# Designing a nanobody against a DUF2087 domain-containing protein

The target is a DUF2087 domain-containing protein from Proteinivorax, possibly one domain of it: MNEIFETTQAQQEKIIKNYFEENEKLKLKQMPAKQKRKAVILKRIAEEFNPDSKYTEKEVNDLIENIYPDYVTIRRYLIEFGFMERTKDGSKYWIKR

The starting nanobody, numbered sequentially like the target, is: QVQLVETGGGLVQTGGSLRLSCKASGRVSDLKSIGWFRQAPGKERDFVAKIGLIFGLITYADSVKGRFTISRDNASNMVYLLMNNLKPEDTAVYYCAAEPTLAAQKKKGPKYLYWGQGTQVTVSS

Predicted structure:
Amino acid sequence: MNEIFETTQAQQEKIIKNYFEENEKLKLKQMPAKQKRKAVILKRIAEEFNPDSKYTEKEVNDLIENIYPDYVTIRRYLIEFGFMERTKDGSKYWIKR
Amino acid sequence: QVQLVETGGGLVQTGGSLRLSCKASGRVSDLKSIGWFRQAPGKERDFVAKIGLIFGLITYADSVKGRFTISRDNASNMVYLLMNNLKPEDTAVYYCAAEPTLAAQKKKGPKYLYWGQGTQVTVSS
């Protein structure tokens, strides 16, 4: 069941090409509706974080805002899709390996 | 901060194969991707391929898709470009280049901040 949402490398490349602009800076053009596509765009956004660092919520928001204006939605999705973790009180965020 | 060193260039006949290697050293955790570019004589530098260092996301230029394969070895900080079915138009100096994460790039600057010295690939008829 969960495997039905897996994407190939070719599918991931195509989704990224369609949903992002990356001239000088990475920009997400729109939020996809499908879970499979969301997972790919979130994975791409997660790559913008240093995997050895811990971030405050404001730092996460500021980073995401450079990519997409609705940073609250992206931040929640990064946790929900399992690309990031956080403390219970939300004081620190980090990339899940 | 980050050093990149390419190896594996050389002379090969049309239809042949080469594998380029890029060794990254230094503050590799500041990087989001490593990629390959090439520059033929009298031409602008062209994107070839890149691979994400956290989740392995790959992008190819259309001109090399299906012929070139980018991969990495996480343990050794090596990125490879396997070039199959080489053509004379693939002749160029190939450069390894790296993008910092947005978190590591505090000031506005070029997208690819770190560059290797380049390795010559020559494909003869």
């Amino acid at each position: 069941m969960n495997e039905i949402f897996e994407t190939t490398q070719a599918q991931q490349e195509k989704i990224i090409k369609n949903y992002f602009e990356e001239n000088e800076k990475l920009k997400l053009k729109q939020m996809p509706a499908k879970q499979k596509r969301k997972a790919v765009i979130l994975k791409r956004i997660a790559e913008e974080f240093n995997p050895d660092s811990k971030y405050t919520e404001k730092e996460v928001n500021d980073l995401i805002e450079n990519i997409y204006p609705d940073y609250v939605t992206i931040r929640r999705y990064l946790i929900e899709f399992g690309f990031m973790e956080r403390t219970k009180d939300g004081s620190k965020y980090w990339i899940k390996r | 901060q980050v050093q990149l060193v390419e190896t594996g260039g050389g002379l090969v006949q049309t239809g042949g194969s080469l594998r380029l290697s890029c060794k990254a050293s230094g503050r590799v955790s500041d990087l989001k991707s490593i990629g390959w570019f090439r520059q033929a004589p009298g031409k602008e530098r062209d994107f070839v391929a890149k691979i994400g260092l956290i989740f392995g996301l790959i992008t190819y230029a259309d001109s090399v898709k299906g012929r070139f394969t980018i991969s990495r070895d996480n343990a050794s900080n090596m990125v490879y470009l396997l070039m199959n079915n080489l053509k004379p138009e693939d002749t160029a100096v190939y450069y390894c280049a790296a993008e910092p994460t947005l978190a590591a790039q505090k000031k506005k600057g070029p997208k690819y901040l770190y560059w290797g010295q380049g390795t010559q690939v020559t494909v003869s008829s």

Every structure and binding outcome described here comes from computational prediction, not from measurement.

1. What happens with glutamate in place of the binder's Leu57, a CDR2 residue lying against the target's Gln12, Ile16, Lys43, Arg44 and Glu47? The candidate ranks worse, so the starting design remains the template, the best design so far. No reliable binding pose emerges. Despite the positive charges nearby, a carboxylate probably fits poorly beside target Ile16 and Glu47.

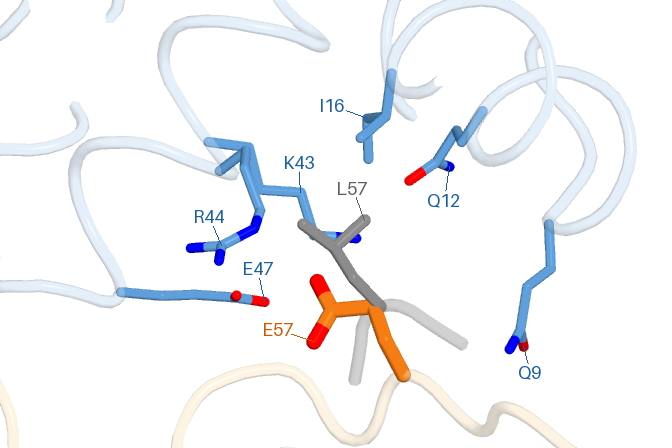
Glutamate (orange) in place of Leu57 (gray), with target residues in blue, including Ile16, Lys43, Arg44 and Glu47. Each close-up shows one of several predicted models, with close polar atoms joined by dashes; only those that persist from model to model count as bonds in the text.

2. Does isoleucine in place of Tyr112 matter, given that this CDR3 residue has no lasting contact with the target? The candidate is predicted to bind more tightly and becomes the template. Isoleucine makes no stable contact either, and binder Lys111 loses its packing and hydrogen bond with target Glu22. The contacts do not explain the gain.

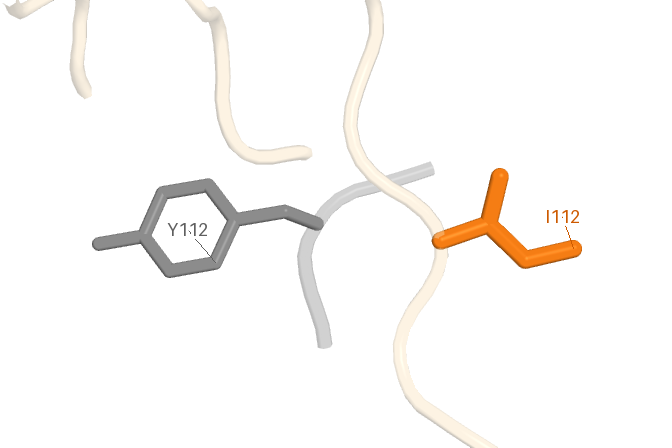
Isoleucine in place of Tyr112, with no target residue near enough to show.

3. In CDR2, Ile54 rests on the target's Glu47 and Pro51, so what does leucine in its place do? This candidate ranks far better and is carried forward. Leucine keeps target Glu47 but trades Pro51 for Ala46 and Ile95. Branching farther from the backbone may let it settle into this nonpolar patch.

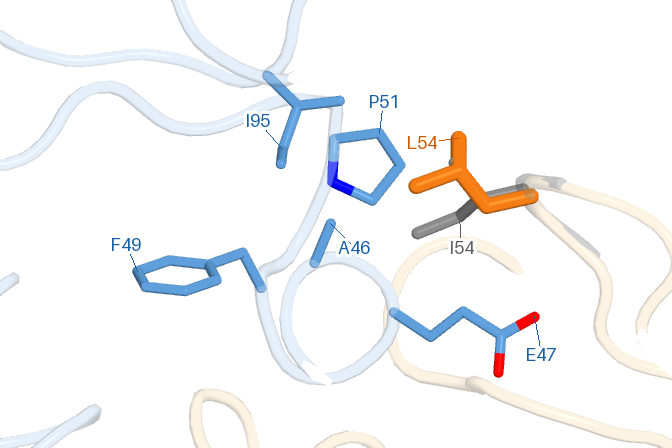
Leucine in place of Ile54, with target Ala46, Glu47, Pro51 and Ile95.

4. How does CDR2 respond to glutamate in place of Gly52, which grazes target Glu47, together with tryptophan in place of Phe55, which contacts target Lys43, Ala46 and Phe83? Predicted binding is far weaker, and the template stays. The complex cannot be modelled with confidence. Repulsion from target Glu47 or crowding by the larger ring could be responsible.

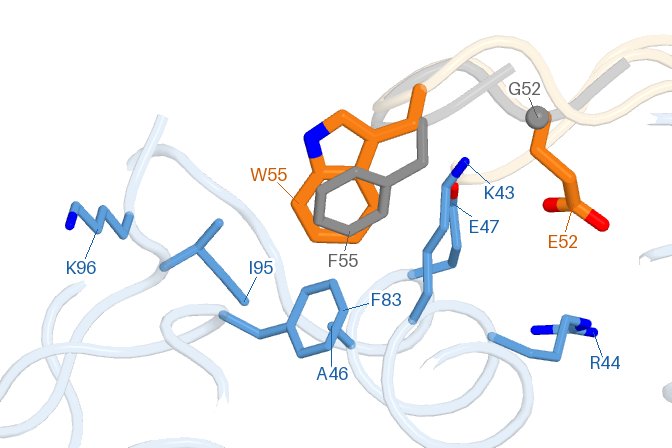
Glutamate in place of Gly52 and tryptophan in place of Phe55, with target Lys43, Ala46, Glu47 and Phe83.

5. What about asparagine in place of Ser29, a CDR1 residue touching target Asp52? The ranking hardly moves, and the mutation is not kept. Asparagine hydrogen-bonds to Asp52 and reaches target Pro51, while binder Thr101 gains a hydrogen bond to target Asn50. Such bonds may do little more than replace bonds to water.

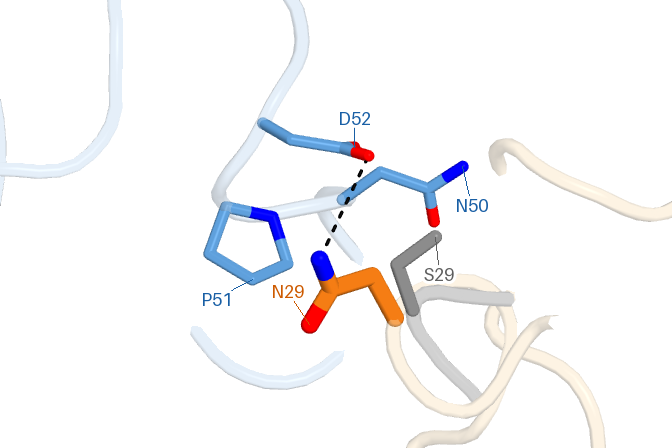
Asparagine in place of Ser29, with target Asn50, Pro51 and Asp52.

6. The binder's Leu54 meets target Ala46, Glu47 and Ile95, its Phe55 meets Lys43, Ala46 and Phe83, and its CDR3 Thr101 meets Glu48 and Phe49. What follows from tyrosine in place of Leu54, glutamate in place of Phe55 and histidine in place of Thr101? The candidate ranks far worse and is dropped. Tyrosine bonds to the backbone of target Lys96, but both CDR2 positions leave Ala46. Histidine reaches target Asn50, which loses its hydrogen bond to binder Asp30. Poorer nonpolar packing is a plausible cause, though no single mutation can be blamed.

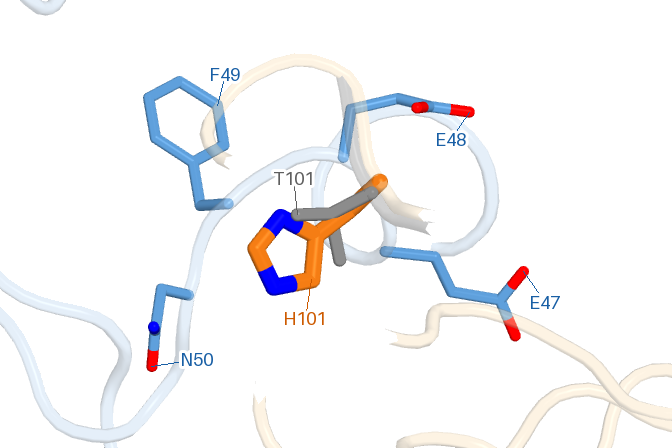
Histidine in place of Thr101, with target Glu48, Phe49 and Asn50.

7. Ile58 in CDR2 leans on target Gln9, so how does arginine fare in its place? It is predicted to bind far more weakly, and isoleucine stays. Arginine still touches Gln9, while binder Lys32 slips off target Glu47. These small shifts do not account for so large a drop.

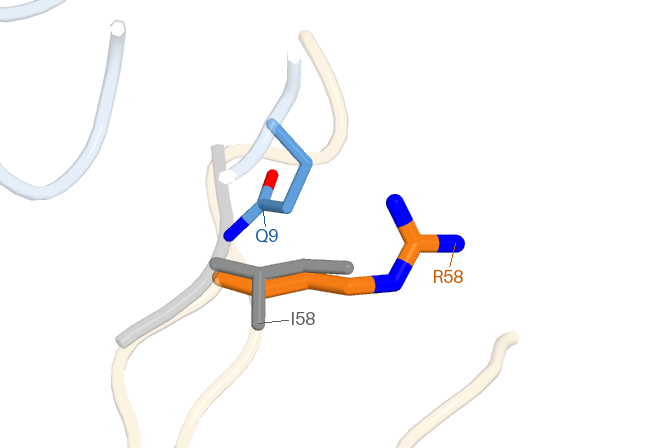
Arginine in place of Ile58, with target Gln9.

8. And leucine in place of Ile58, against the same target Gln9? This ranks about level with the template, which is retained. The Gln9 contact persists, binder Ser29 gains a backbone hydrogen bond to target Asn50, and binder Asp62 forms a salt bridge with target Lys17. The position seems to accept a similar aliphatic side chain more readily than a long, charged one.

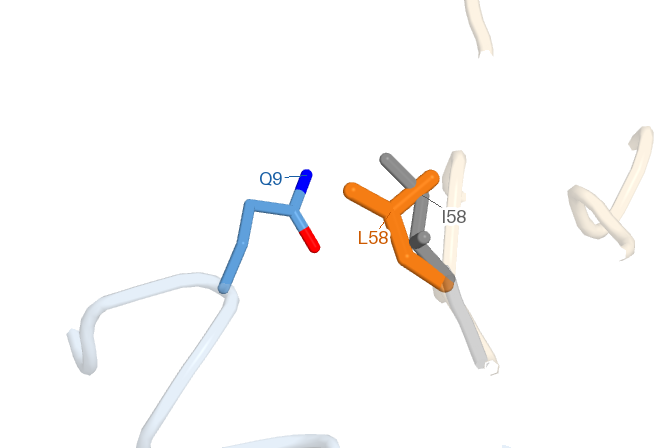
Leucine in place of Ile58, with target Gln9.

9. What comes of lysine in place of Gly109, a CDR3 residue that just brushes target Lys25? Predicted binding is essentially unchanged, and glycine stays. The new lysine finds no regular partner on the target and probably points into solvent.

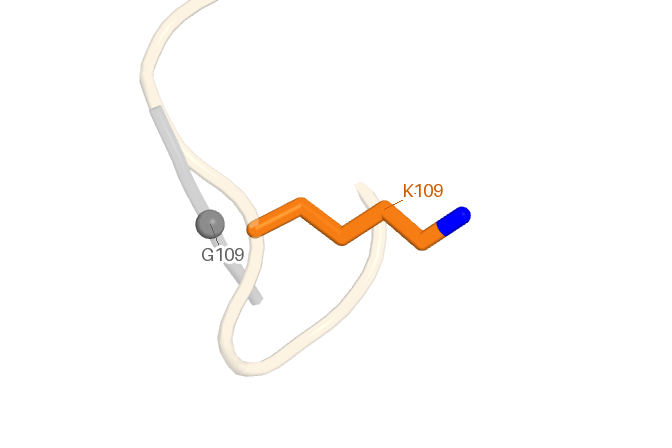
Lysine in place of Gly109, with no target residue near enough to show.

10. Binder Gly52 skims target Glu47, while binder Leu57 spans Gln12, Ile16, Lys43, Arg44 and Glu47. What do alanine in place of Gly52 and methionine in place of Leu57 do together? They rank worse and are discarded. Alanine presses on Glu47, methionine retains only Lys43 and Arg44, and binder Lys50 loses its salt bridge to target Glu22. Either mutation might disturb how CDR2 sits.

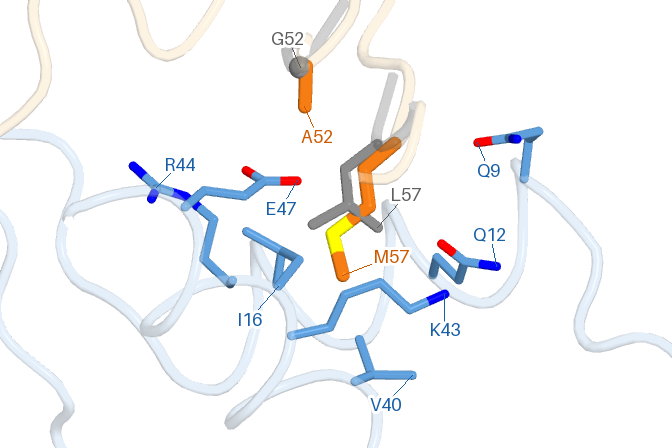
Alanine in place of Gly52 and methionine in place of Leu57, with target Gln12, Ile16, Lys43, Arg44 and Glu47.

11. Does proline in place of Gly109, with its faint contact to target Lys25, change anything? The candidate ranks much the same, leaving the template as it is. Proline has no persistent target contact. Since both flexible lysine and rigid proline are tolerated, this position probably contributes little.

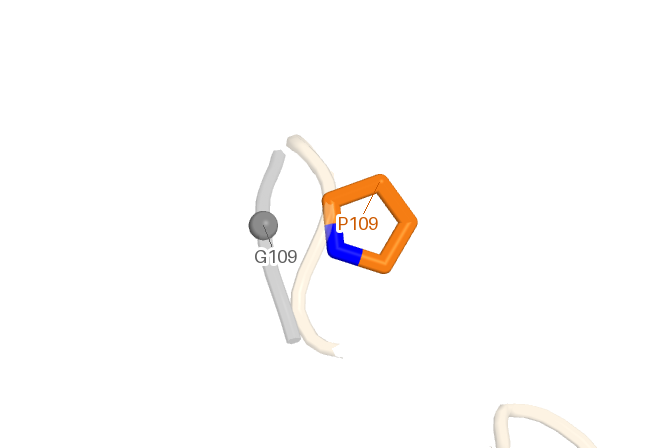
Proline in place of Gly109, with no target residue near enough to show.

12. What is the effect of arginine in place of Phe55, whose ring lies against target Lys43, Ala46 and Phe83? Weaker binding is predicted, so phenylalanine remains. Arginine keeps Lys43 and Phe83 and hydrogen-bonds to the backbone of target Lys96, but loses Ala46. The new bond apparently cannot make up for the ring's packing.

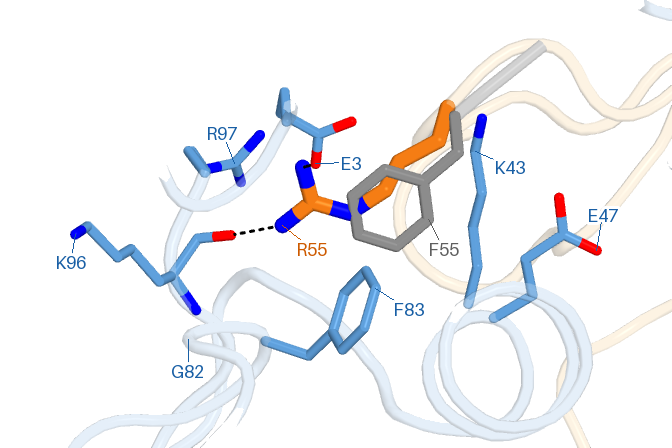
Arginine in place of Phe55, with target Lys43, Phe83 and Lys96.

13. Ala103 in CDR3 shares a backbone hydrogen bond with target Glu48 and nestles against Phe49 and Tyr55. How does serine do in its place? It ranks worse and is set aside. Serine hydrogen-bonds to target Tyr55 but gives up the backbone bond and the Phe49 contact, suggesting that its hydroxyl pulls the loop out of position.

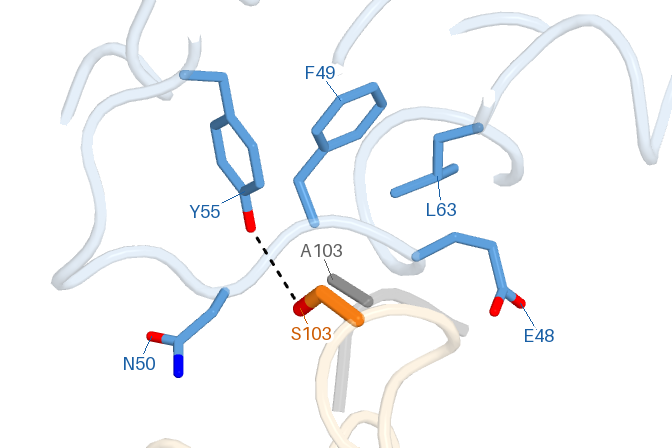
Serine in place of Ala103, with target Glu48, Phe49 and Tyr55.

14. What does alanine in place of Gly52, at the edge of target Glu47, do alone? The candidate is predicted to bind more weakly, and glycine is kept. Alanine again meets Glu47, and binder Lys32 loses its contact there. Even a methyl group may crowd this spot or strain the loop. This also leaves methionine's part in candidate 10 uncertain.

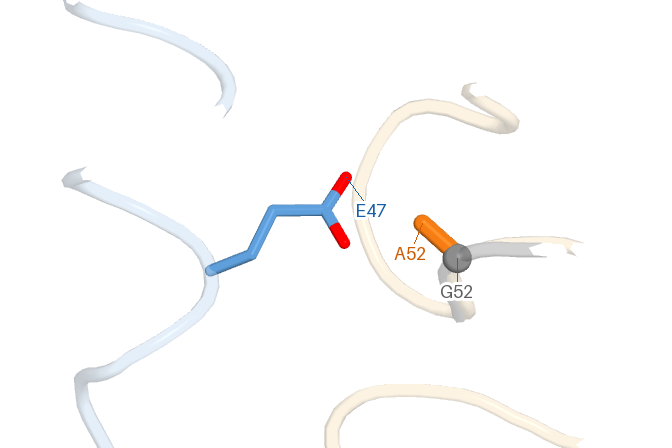
Alanine in place of Gly52, with target Glu47.

15. Lys32 in CDR1 forms salt bridges with target Glu22 and Glu48, touches Glu47 and lies near Arg44, while binder Thr101 rests on Glu48 and Phe49. What happens with alanine in place of Lys32 and serine in place of Thr101? The pair ranks better and gives the new template. Alanine scarcely reaches the target, and serine keeps only Glu48. Binder Lys111 now pairs with Glu48, though it too nears Arg44, and binder Pro110 meets target Glu24. Smaller side chains may let CDR3 resettle, but their separate effects are unknown.

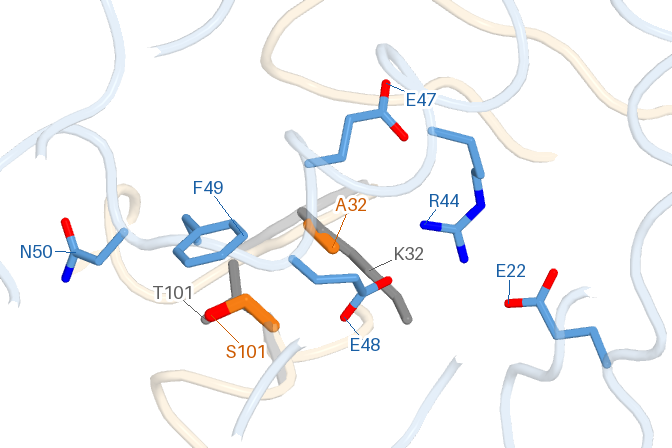
Alanine in place of Lys32 and serine in place of Thr101, with target Glu22, Arg44, Glu48 and Phe49.

16. In the binder, Asp30 of CDR1 hydrogen-bonds to target Asn50, Phe55 touches target Lys43 and Phe83, and Leu102 of CDR3 holds target Glu48 through its backbone while contacting Leu63 and Ile67. What of asparagine in place of Asp30, isoleucine in place of Phe55 and phenylalanine in place of Leu102? The candidate ranks far worse, and none is kept. Isoleucine and phenylalanine reach additional target residues, but the Asn50 bond and the backbone-to-backbone bond from position 102 to Glu48 disappear. Those losses may outweigh the broader contact, although the mutations cannot be judged separately.

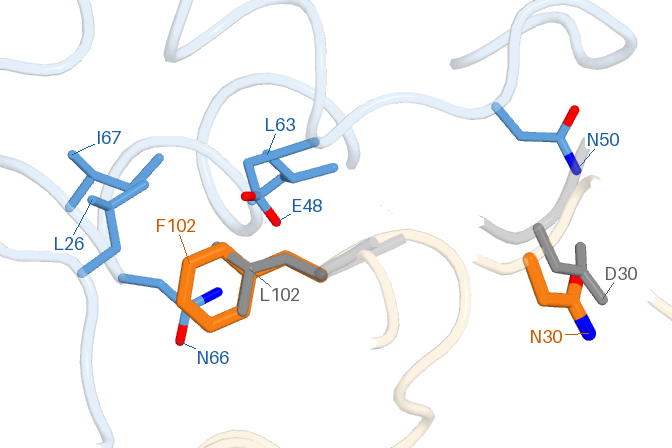
Asparagine in place of Asp30 and phenylalanine in place of Leu102, with target Glu48, Asn50, Leu63 and Ile67.

17. Within CDR3, Glu99 sits near target Glu22, Ser101 touches target Glu48, and Lys106 has no consistent partner. How do arginine in place of Glu99, asparagine in place of Ser101 and leucine in place of Lys106 fare? Tighter binding is predicted, and all three enter the template. Arginine takes over the Glu48 salt bridge from binder Lys111, despite lying near target Arg44. Asparagine stays on Glu48, and leucine reaches target Leu63. Relief of acidic repulsion and added nonpolar packing may both contribute.

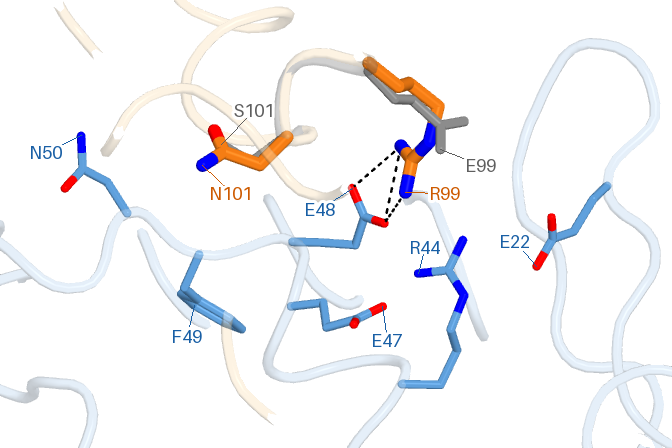
Arginine in place of Glu99 and asparagine in place of Ser101, with target Glu22, Arg44 and Glu48.

18. Binder Ser29 bonds through its backbone to target Asn50 and touches Pro51 and Asp52, while Thr59 in CDR2 grazes target Glu13. What results from glycine in place of Ser29 and alanine in place of Thr59? There is no clear change in rank, so the template stands. Glycine keeps only the backbone bond, alanine settles against Glu13, and binder Ala103 touches target Tyr55. Small gains and losses may cancel.

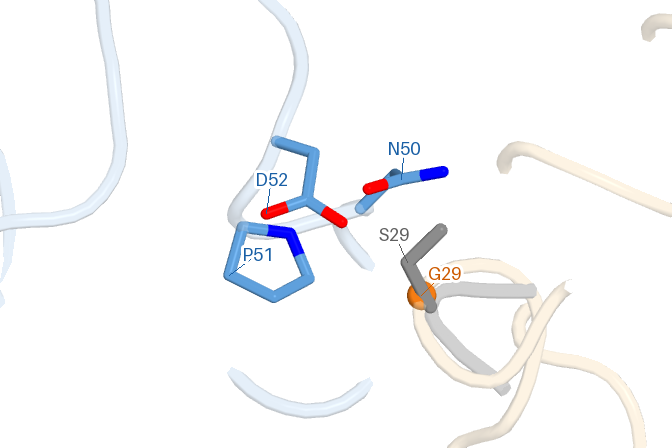
Glycine in place of Ser29, with target Asn50, Pro51 and Asp52.

19. How does leucine in place of Phe55 do, where the ring meets target Lys43 and Phe83? The candidate is predicted to bind more weakly and is not adopted. Leucine touches the same residues, so the contacts alone give no explanation, but a flat aromatic ring may fit them more closely.

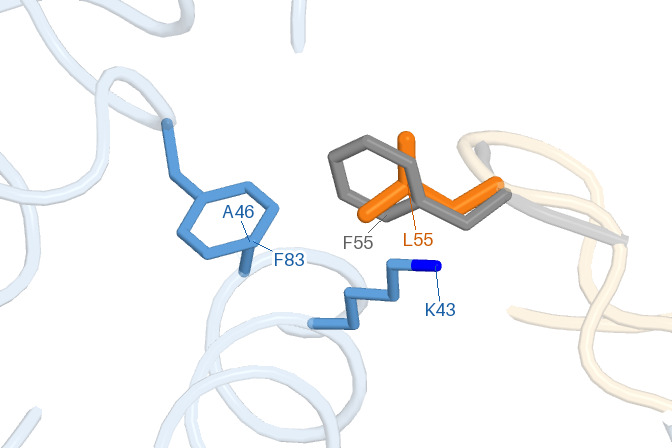
Leucine in place of Phe55, with target Lys43, Ala46 and Phe83.

The best design is candidate 17, which ranks far better than the start and has a confidently predicted interface. It carries the new residues Ala32, Leu54, Arg99, Asn101, Leu106 and Ile112, and its sequence is: QVQLVETGGGLVQTGGSLRLSCKASGRVSDLASIGWFRQAPGKERDFVAKIGLLFGLITYADSVKGRFTISRDNASNMVYLLMNNLKPEDTAVYYCAARPNLAAQLKKGPKILYWGQGTQVTVSS

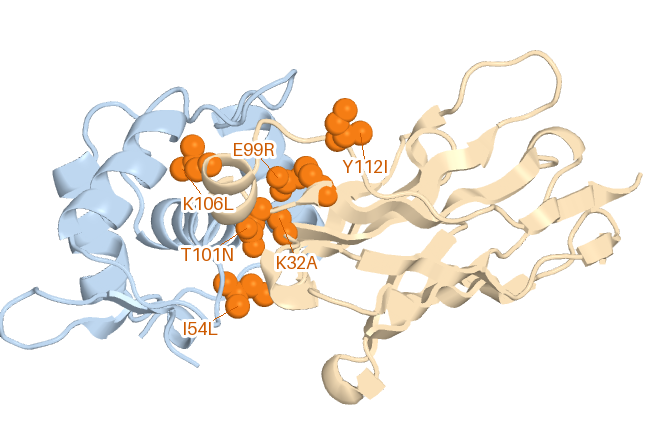
The final complex, with the target pale blue, the binder pale orange and side chains that differ from the start as orange spheres.

Against this target, the predictions favor a closely fitted, nonpolar CDR2. That means leucine at binder position 54 against target Ala46 and Ile95, phenylalanine at 55 against target Lys43 and Phe83, and leucine at 57 across target Gln12, Ile16, Lys43 and Arg44. Glycine suits position 52, and either isoleucine or leucine suits 58.

In CDR3, they favor keeping Leu102 and Ala103, whose backbones bond to target Glu48 and whose side chains cover target Leu63, Ile67 and Phe49. Binder Arg99, Asn101 and Leu106 are favored as a group, on a template with a small residue at 32, and Ile112 helps for reasons the contacts do not reveal. Polar links complete the modelled interface: binder Asp30 to target Asn50, binder Lys50 to target Glu22, and binder Tyr60 and Lys65 to target Glu13. Binder positions 29 and 109 tolerate the mutations tried.

The predictions argue against adding a side chain at binder position 52, replacing Phe55, putting glutamate at 57 or arginine at 58, and trading the CDR3 backbone bonds for new side-chain contacts.